Student: A histidine in a loop of our target, an HNH endonuclease, is surrounded by side chains from a 90-residue minibinder.

The target sequence is: MIGECPLCHRWLPLERHHIFGGSCRRKSEQYGLVIGLCHWCHNEPPHGAHHNAQTALALHQYGQRKWMEEQGGTIDDFRREFGRNYL

The starting design is: SKEERFIELFRGASVMASALVLAQGIEGDPEKSAEILIKVMEAVAKKEGLEEEAKKIKEAFLKKVEGKNLSYSETYHAMIEAIREVMPNQ

Modelled complex:
């Protein structure tokens, strides 16, 4: 799917980025914590979410706030569900 | 070109700003959106020694966004347009 990347704002093919990866990838899918990113912002140095800790942290914070708002959960609820607090 | 270099640097620097806007949930706030993008542009300009151009870019940008209820994406593109107006090819 082609669209505007929310990070670099270019009109590019978008890849699905699971905001919480690894052991939490299924939970990201379950809760709709998936964001479309162009390849550059998803998986390329120096800025990509998989190659830049600051970008990854910001997206984690976005995902945590989104989850808490949508589920009506606290920080402790999020930590229990996802294993860590990113805020 | 100097325009292309500036835009490339601005785009790279603004990736983090875009991520933070998402993290803080402020993409629907046009004043904060404009403020963030001005700061990113000014930081790039300072590193490149283009402070006079930054003043002109800010002026052009404010004219494009003043009095409008723009999304962050629309505000971002208004900054790109302002940069292109002030810094043409060479």
């Amino acid at each position: 799917m082609i669209g505007e990347c929310p990070l670099c704002h270019r009109w590019l093919p978008l890849e699905r980025h699971h905001i919480f990866g690894g052991s939490c990838r299924r939970k990201s899918e379950q809760y709709g914590l998936v964001i479309g990113l162009c390849h550059w912002c998803h998986n390329e140095p120096p800025h990509g979410a998989h190659h830049n800790a600051q970008t990854a942290l910001a997206l984690h914070q976005y995902g945590q706030r989104k989850w808490m708002e949508e589920q009506g959960g606290t920080i402790d609820d999020f930590r229990r569900e996802f294993g860590r607090n990113y805020l | 070109s100097k325009e292309e270099r500036f835009i490339e640097l601005f785009r790279g620097a603004s990736v983090m700003a875009s991520a933070l806007v998402l993290a803080q949930g402020i993409e629907g706030d046009p004043e904060k959106s404009a403020e963030i993008l001005i700061k990113v542009m000014e930081a790039v300009a300072k590193k490149e020694g283009l402070e006079e151009e930054a003043k002109k870019i800010k002026e052009a940008f404010l004219k494009k966004v003043e009095g409008k209820n723009l999304s962050y994406s629309e505000t971002y593109h208004a900054m790109i347009e302002a940069i292109r107006e002030v810094m043409p090819n060479q």

How do they meet?

Tutor: All structures and outcomes here are computed, with nothing measured experimentally. That histidine, target His9, meets Ser18 on binder helix 1 and Tyr72, Tyr76 and His77 on helix 4. Helix 1 also reaches a helical stretch of the target, from Gln54 to Arg65.

Student: Trial 1 changes the binder's Leu22 to Ala and Tyr76 to Arg. The leucine rests against target Tyr62; the tyrosine touches target His9 and hydrogen-bonds to the Cys8 backbone. What happens?

Tutor: Predicted affinity is far lower, and no reliable pose emerges. Shrinking a hydrophobic side chain or losing an aromatic ring could each be responsible.

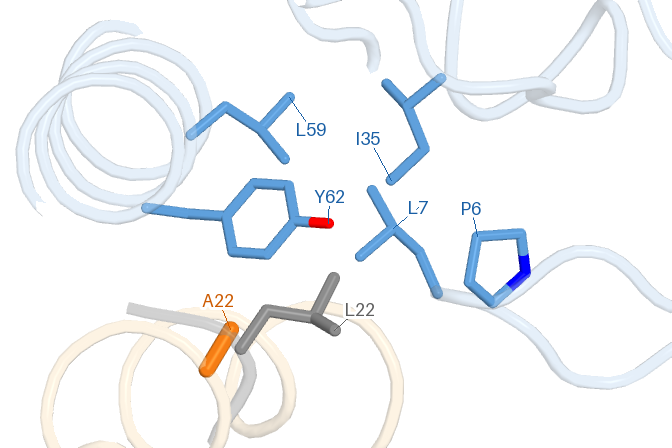
Leu22 to Ala is overlaid on the earlier pose, with the old side chain gray, the new one orange, and target residues, including Leu7 and Tyr62, blue. Here and below, any dashes link polar atoms that lie close in one sampled model; the text counts only contacts that most of the models share.

Student: Trial 2 tries Leu22 to Val, with Ser73 to Asn replacing a hydrogen-bond partner of target Glu4.

Tutor: The modelled interface deteriorates sharply, leaving the binder's placement uncertain. Valine is hydrophobic but may lack leucine's reach, though the asparagine could also matter.

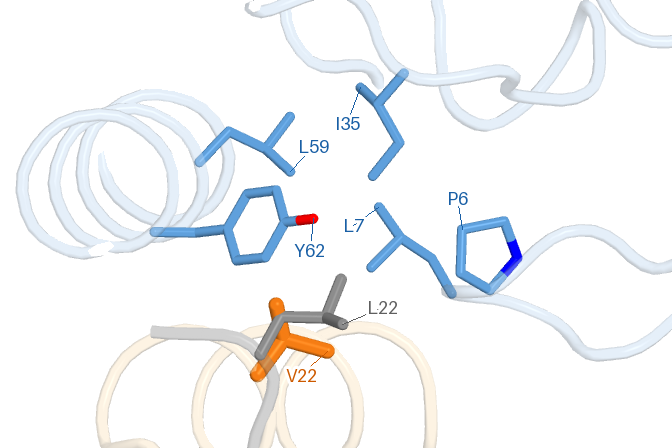
Leu22 to Val is shown near target Leu7, Leu59 and Tyr62.

Student: What about trial 3, Arg11 to Met and Leu22 to Glu? The arginine touches target Cys8 and the similarly charged Arg10.

Tutor: Predicted affinity is much lower, with no dependable pose. Any relief of charge repulsion may be outweighed by putting glutamate in a hydrophobic spot.

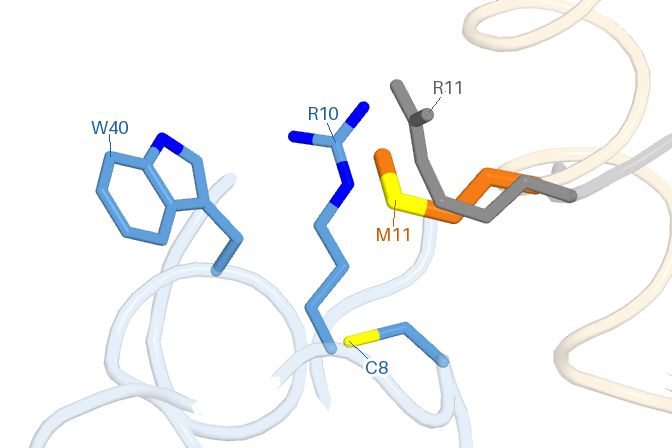
Arg11 to Met is shown beside target Cys8, Arg10 and Trp40.

Student: Trial 4 pairs Leu22 to Gln with Ala23 to Glu. The alanine sits against target Ala58, and its backbone hydrogen-bonds to target Arg65.

Tutor: The modelled interface deteriorates greatly, and the new contacts are uncertain. Long polar side chains probably suit this snug patch poorly.

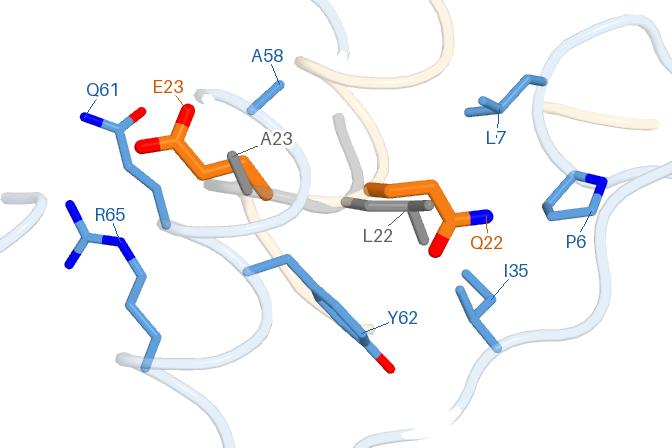
Leu22 to Gln and Ala23 to Glu appear with target Ala58, Tyr62 and Arg65.

Student: Trial 5 combines Arg11 to Gln, Met16 to Ser and Leu22 to Val. The methionine lies against target Gln54 and Thr55.

Tutor: Predicted affinity is far lower, without a clear pose. Valine at 22 recurs from trial 2, which makes it a suspect, but it is never tested alone.

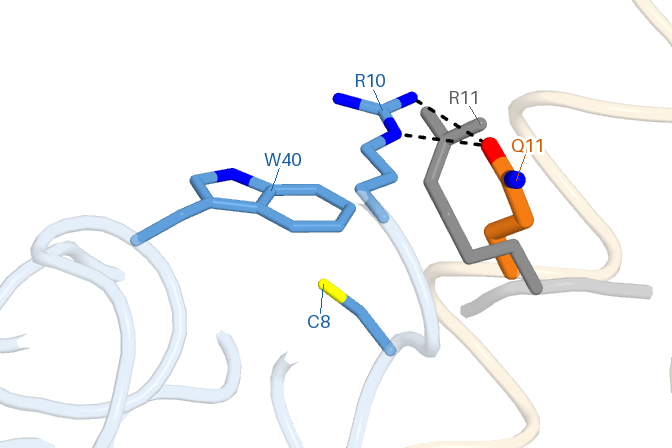
Arg11 to Gln appears with target Cys8, Arg10 and Trp40.

Student: Trial 6 makes Ser18 to Met, Ala23 to Val and Tyr72 to Asn. The serine hydrogen-bonds to target His9 and the Leu7 backbone, while the tyrosine leans on that histidine.

Tutor: The modelled interface deteriorates badly. Val23 reaches target Tyr62 and Arg65, but Met18 loses the hydrogen bonds and Asn72 only grazes target His9. A looser hold on the loop is a plausible cause.

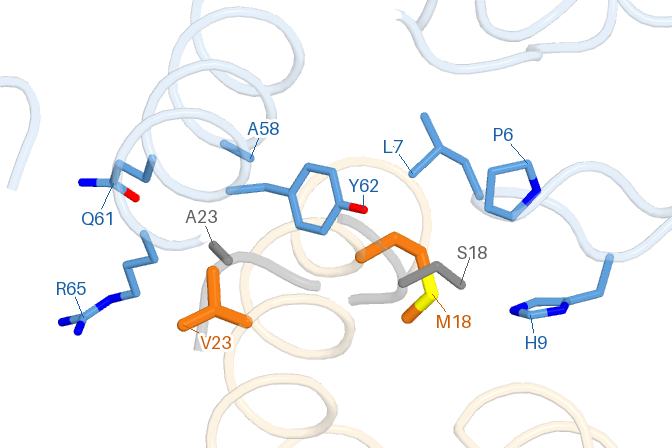
Ser18 to Met and Ala23 to Val are shown with target Leu7, His9, Tyr62 and Arg65.

Student: And trial 7, Leu22 to Arg and Ala23 to Leu, at the contacts with target Tyr62 and Ala58?

Tutor: Much lower predicted affinity, and no trustworthy placement. Burying a charge or crowding the target helix might explain it.

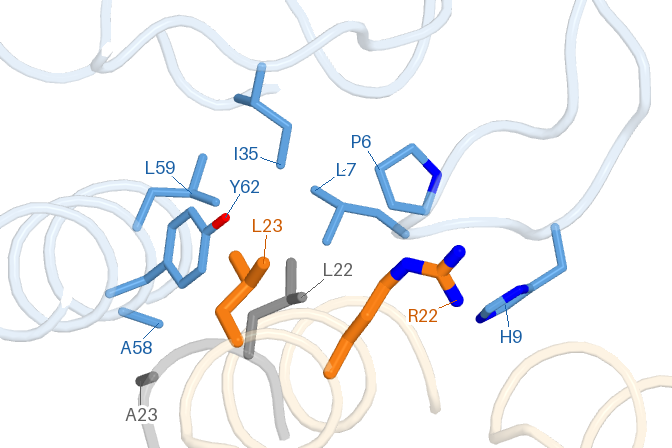
Leu22 to Arg and Ala23 to Leu are overlaid on the earlier pose near target Ala58 and Tyr62.

Student: Trial 8 changes His77 to Asn and Ala78 to Leu in helix 4. The histidine touches target His9 and hydrogen-bonds to its backbone; the alanine has no lasting target contact.

Tutor: Predicted affinity is higher, so both changes enter the best design so far. Asn77 only brushes target His9, and Leu78 makes no steady contact. Elsewhere, binder Ala19, Ala23 and Ser73 gain contacts with target Leu59, Tyr62 and His9, respectively. The binder may settle differently, but neither change can be credited alone.

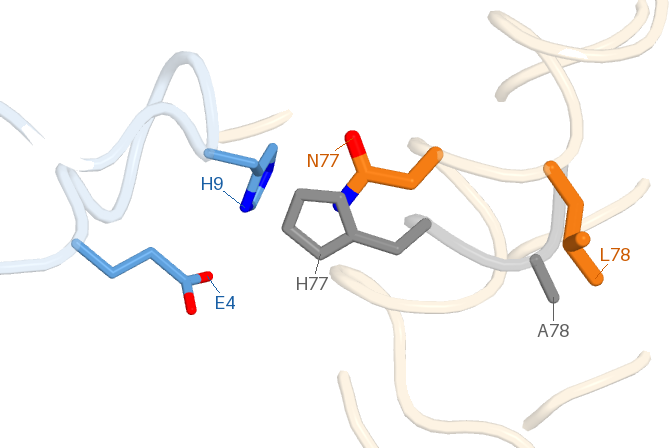
His77 to Asn and Ala78 to Leu appear with target Glu4 and His9.

Student: Trial 9 tries Met16 to Asp and Ala19 to Arg, where the old residues touch target Gln54 and Leu59, respectively.

Tutor: The modelled interface deteriorates markedly. Arg19 hydrogen-bonds to target Gln54 and Thr55, but Asp16 disengages and binder Val15 loses target Leu7 and Trp40. The new bonds apparently cannot repay the lost packing.

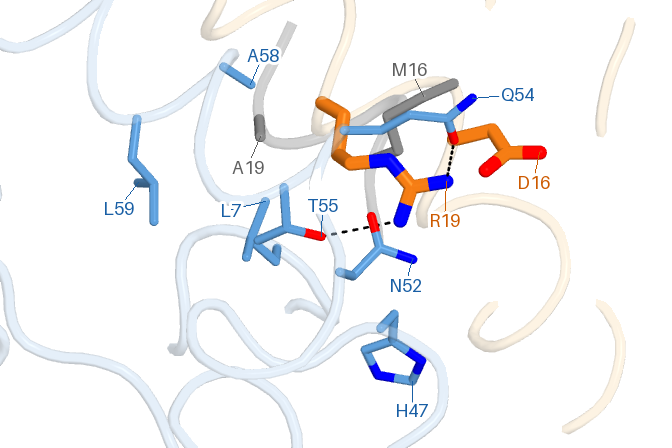
Met16 to Asp and Ala19 to Arg are shown near target Gln54, Thr55 and Leu59.

Student: Trial 10 has Arg11 to Phe, Ser18 to Asn and Ala23 to Ser. On the target, the arginine now touches Arg10 and Trp40, the serine Leu7 and His9, and the alanine Ala58, Tyr62 and Arg65.

Tutor: Predicted affinity is far lower, with the pose unresolved. Disturbing Ser18's hydrogen bonds is one possible reason.

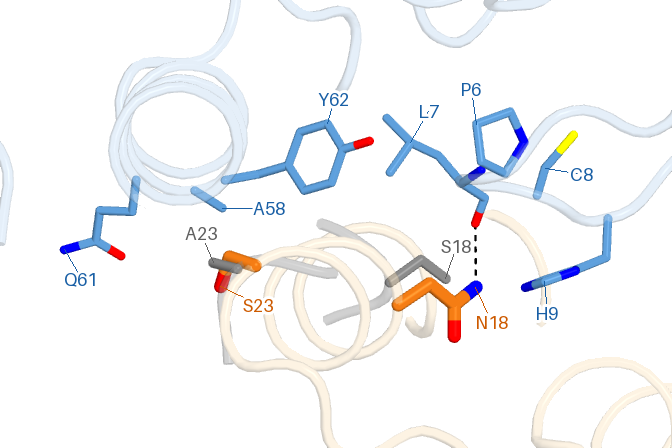
Ser18 to Asn and Ala23 to Ser appear with target Leu7, His9 and Ala58.

Student: Trial 11 is Ser14 to Gly alone. This helix 1 serine just grazes target Leu7.

Tutor: The modelled interface improves, and Gly14 joins the best design so far. Glycine makes the same marginal contact, so the contacts don't explain the gain.

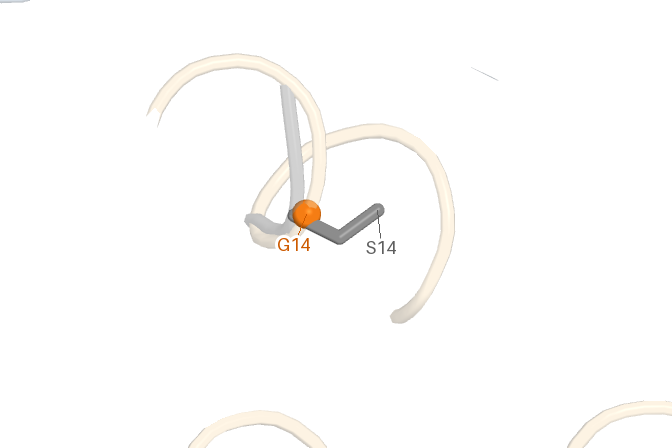
Ser14 to Gly is shown with no target residue close enough to draw.

Student: Trial 12 makes Gly12 to Trp, Leu20 to Tyr and Leu22 to Phe. The glycine skims target Trp40 and His47; the leucines meet target Ala58 and Tyr62.

Tutor: Predicted affinity is much lower. Trp12 contacts target His47 and Phe22 adds target Pro6 and Leu7, but Tyr20 disengages and binder Ala19 loses target Leu59. The added bulk may wedge the surfaces apart.

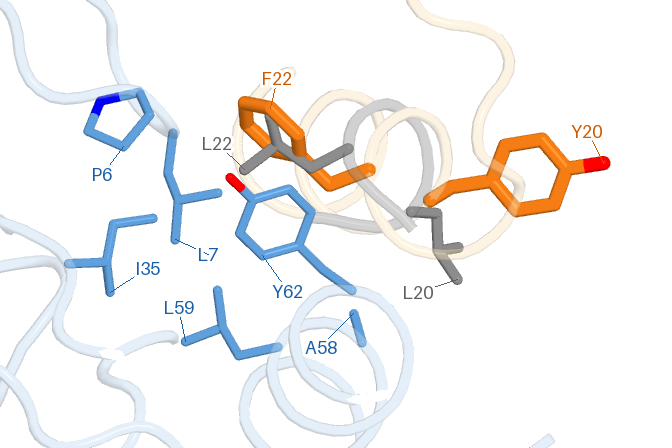
Leu20 to Tyr and Leu22 to Phe appear with target Pro6, Leu7, Ala58 and Tyr62.

Student: Trial 13 pairs Val15 to Asn with Asn77 to Tyr. The valine nestles among target Leu7, Trp40, Cys41 and His47; the asparagine brushes target His9.

Tutor: The modelled interface deteriorates severely, and no convincing pose remains. A polar amide probably fits the valine's largely hydrophobic pocket poorly, though Tyr77 may contribute.

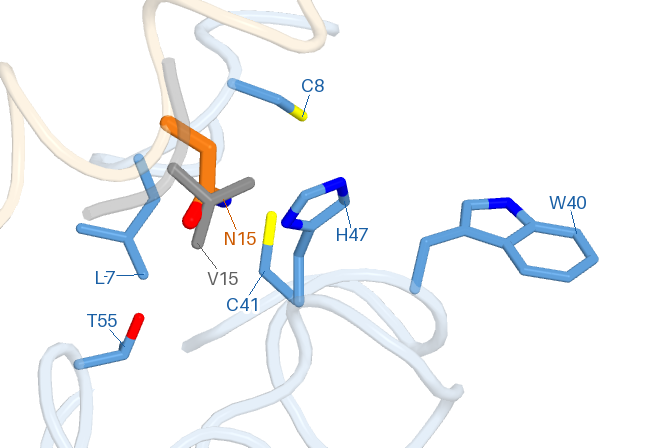
Val15 to Asn is shown among target Leu7, Trp40, Cys41 and His47.

Student: What does Tyr72 to Met do in trial 14, replacing a ring that lies against target His9?

Tutor: Predicted affinity is lower. Methionine still touches the histidine, but binder Arg11 and Tyr76 lose packing against target Arg10 and Cys8, respectively. A flat ring may support this loop better than a flexible chain.

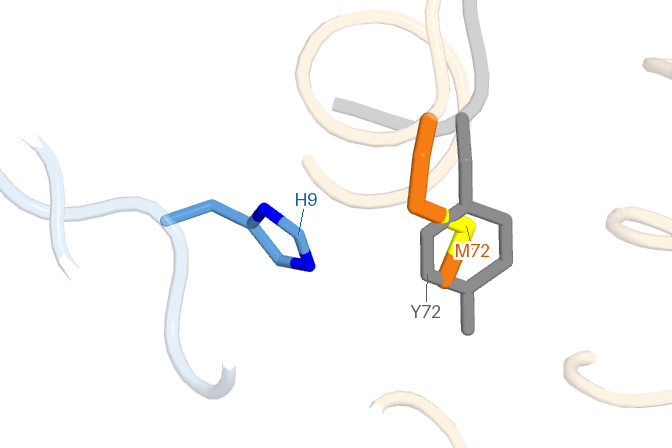
Tyr72 to Met appears beside target His9.

Student: Trial 15 combines Arg11 to Leu, Gly14 to Glu and Tyr76 to Arg. On the target, the arginine now hydrogen-bonds to the Cys8 backbone, the glycine skims Leu7, and the tyrosine touches Cys8 and His9.

Tutor: The modelled interface deteriorates greatly, with no reliable placement. All three face the same loop, and any could disrupt its fit.

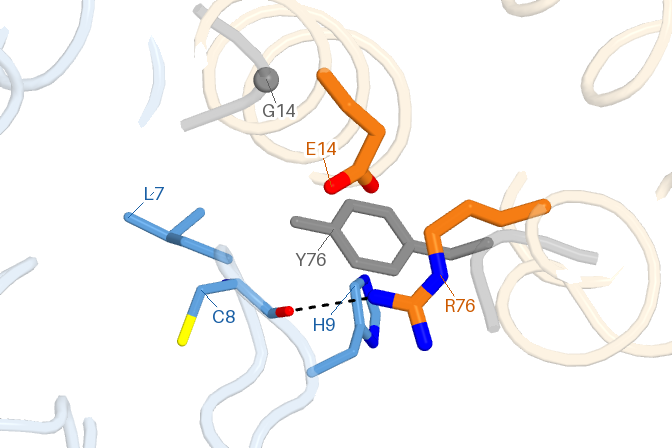
Gly14 to Glu and Tyr76 to Arg are shown with target Leu7, Cys8 and His9.

Student: Trial 16 changes Leu20 to Ile, at its contact with target Ala58.

Tutor: Predicted affinity is about the same, so leucine stays. Isoleucine hardly reaches that alanine, suggesting the contact matters little.

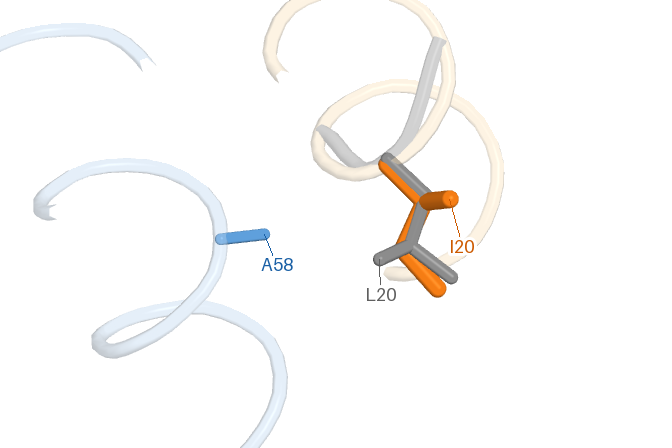
Leu20 to Ile appears beside target Ala58.

Student: Trial 17 tries Arg11 to Leu, Ala19 to Ile and Tyr76 to Trp. The alanine touches target Leu59, and the others meet the target loop around Cys8.

Tutor: Predicted affinity is far lower, and the pose is uncertain. Crowding at 19 or 76, or losing the arginine's hydrogen bond, could account for it.

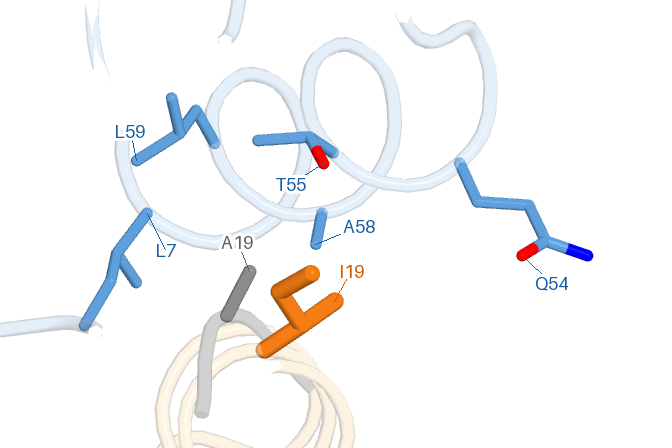
Ala19 to Ile is shown near target Leu7, Thr55 and Leu59.

Student: And trial 18, Leu20 to Met, again opposite target Ala58?

Tutor: The modelled interface is essentially unchanged, and leucine is kept. Methionine makes only glancing contact, which again suggests a tolerant position.

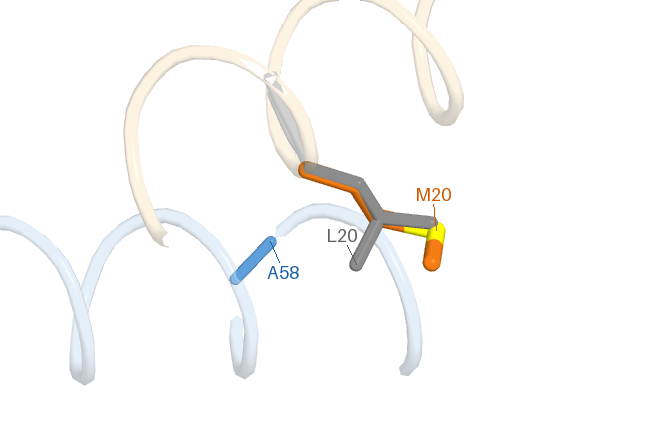
Leu20 to Met appears beside target Ala58.

Student: Trial 19 makes Met16 to Asn, Pro30 to Ser and Asn77 to His. The methionine touches target Gln54, the helix 2 proline has no steady target contact, and the asparagine grazes target His9.

Tutor: The modelled interface improves, and all three are kept. Asn16 hydrogen-bonds to the target's Gln54 backbone. The restored His77 rests on target His9 and hydrogen-bonds to target Glu4, while the binder's Gly12 backbone gains a bond to target His47. Ser30 stays off the interface. The added hydrogen bonds plausibly help, but no change is isolated.

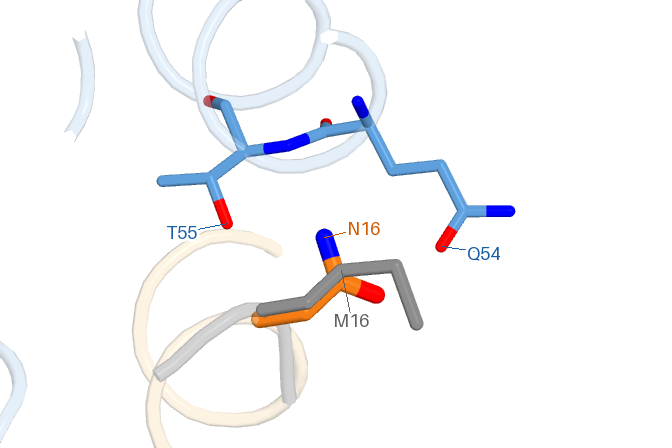
Met16 to Asn is shown with target Gln54 and Thr55.

Student: Which design is best overall?

Tutor: That one, with far higher predicted affinity than the start. It carries Ser14 to Gly, Met16 to Asn, Pro30 to Ser and Ala78 to Leu.

Its sequence is: SKEERFIELFRGAGVNASALVLAQGIEGDSEKSAEILIKVMEAVAKKEGLEEEAKKIKEAFLKKVEGKNLSYSETYHLMIEAIREVMPNQ

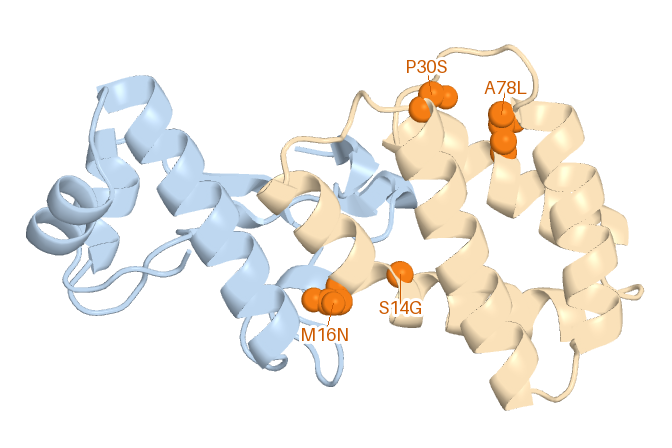
The final complex shows the target in pale blue and the binder in pale orange, with side chains that differ from the start as orange spheres.

Student: So what does this target want from a binder?

Tutor: The predictions favor modestly sized hydrophobic residues along helix 1: Val15 against target Leu7, Cys41 and His47, Leu22 against target Tyr62, and small alanines at 19 and 23. Around target His9 they favor Ser18's hydrogen bonds and the rings of Tyr72, Tyr76 and His77. Binder Arg11 and Asn16 supply hydrogen bonds to the target backbone. Glycine is preferred to serine at 14, while position 20 accepts leucine, isoleucine or methionine.

They disfavor polar residues at 15 and 22, extra bulk at 19 and 23, and losing the ring at 72. Only that last warning rests on a single change; the others are inferred from changes made together.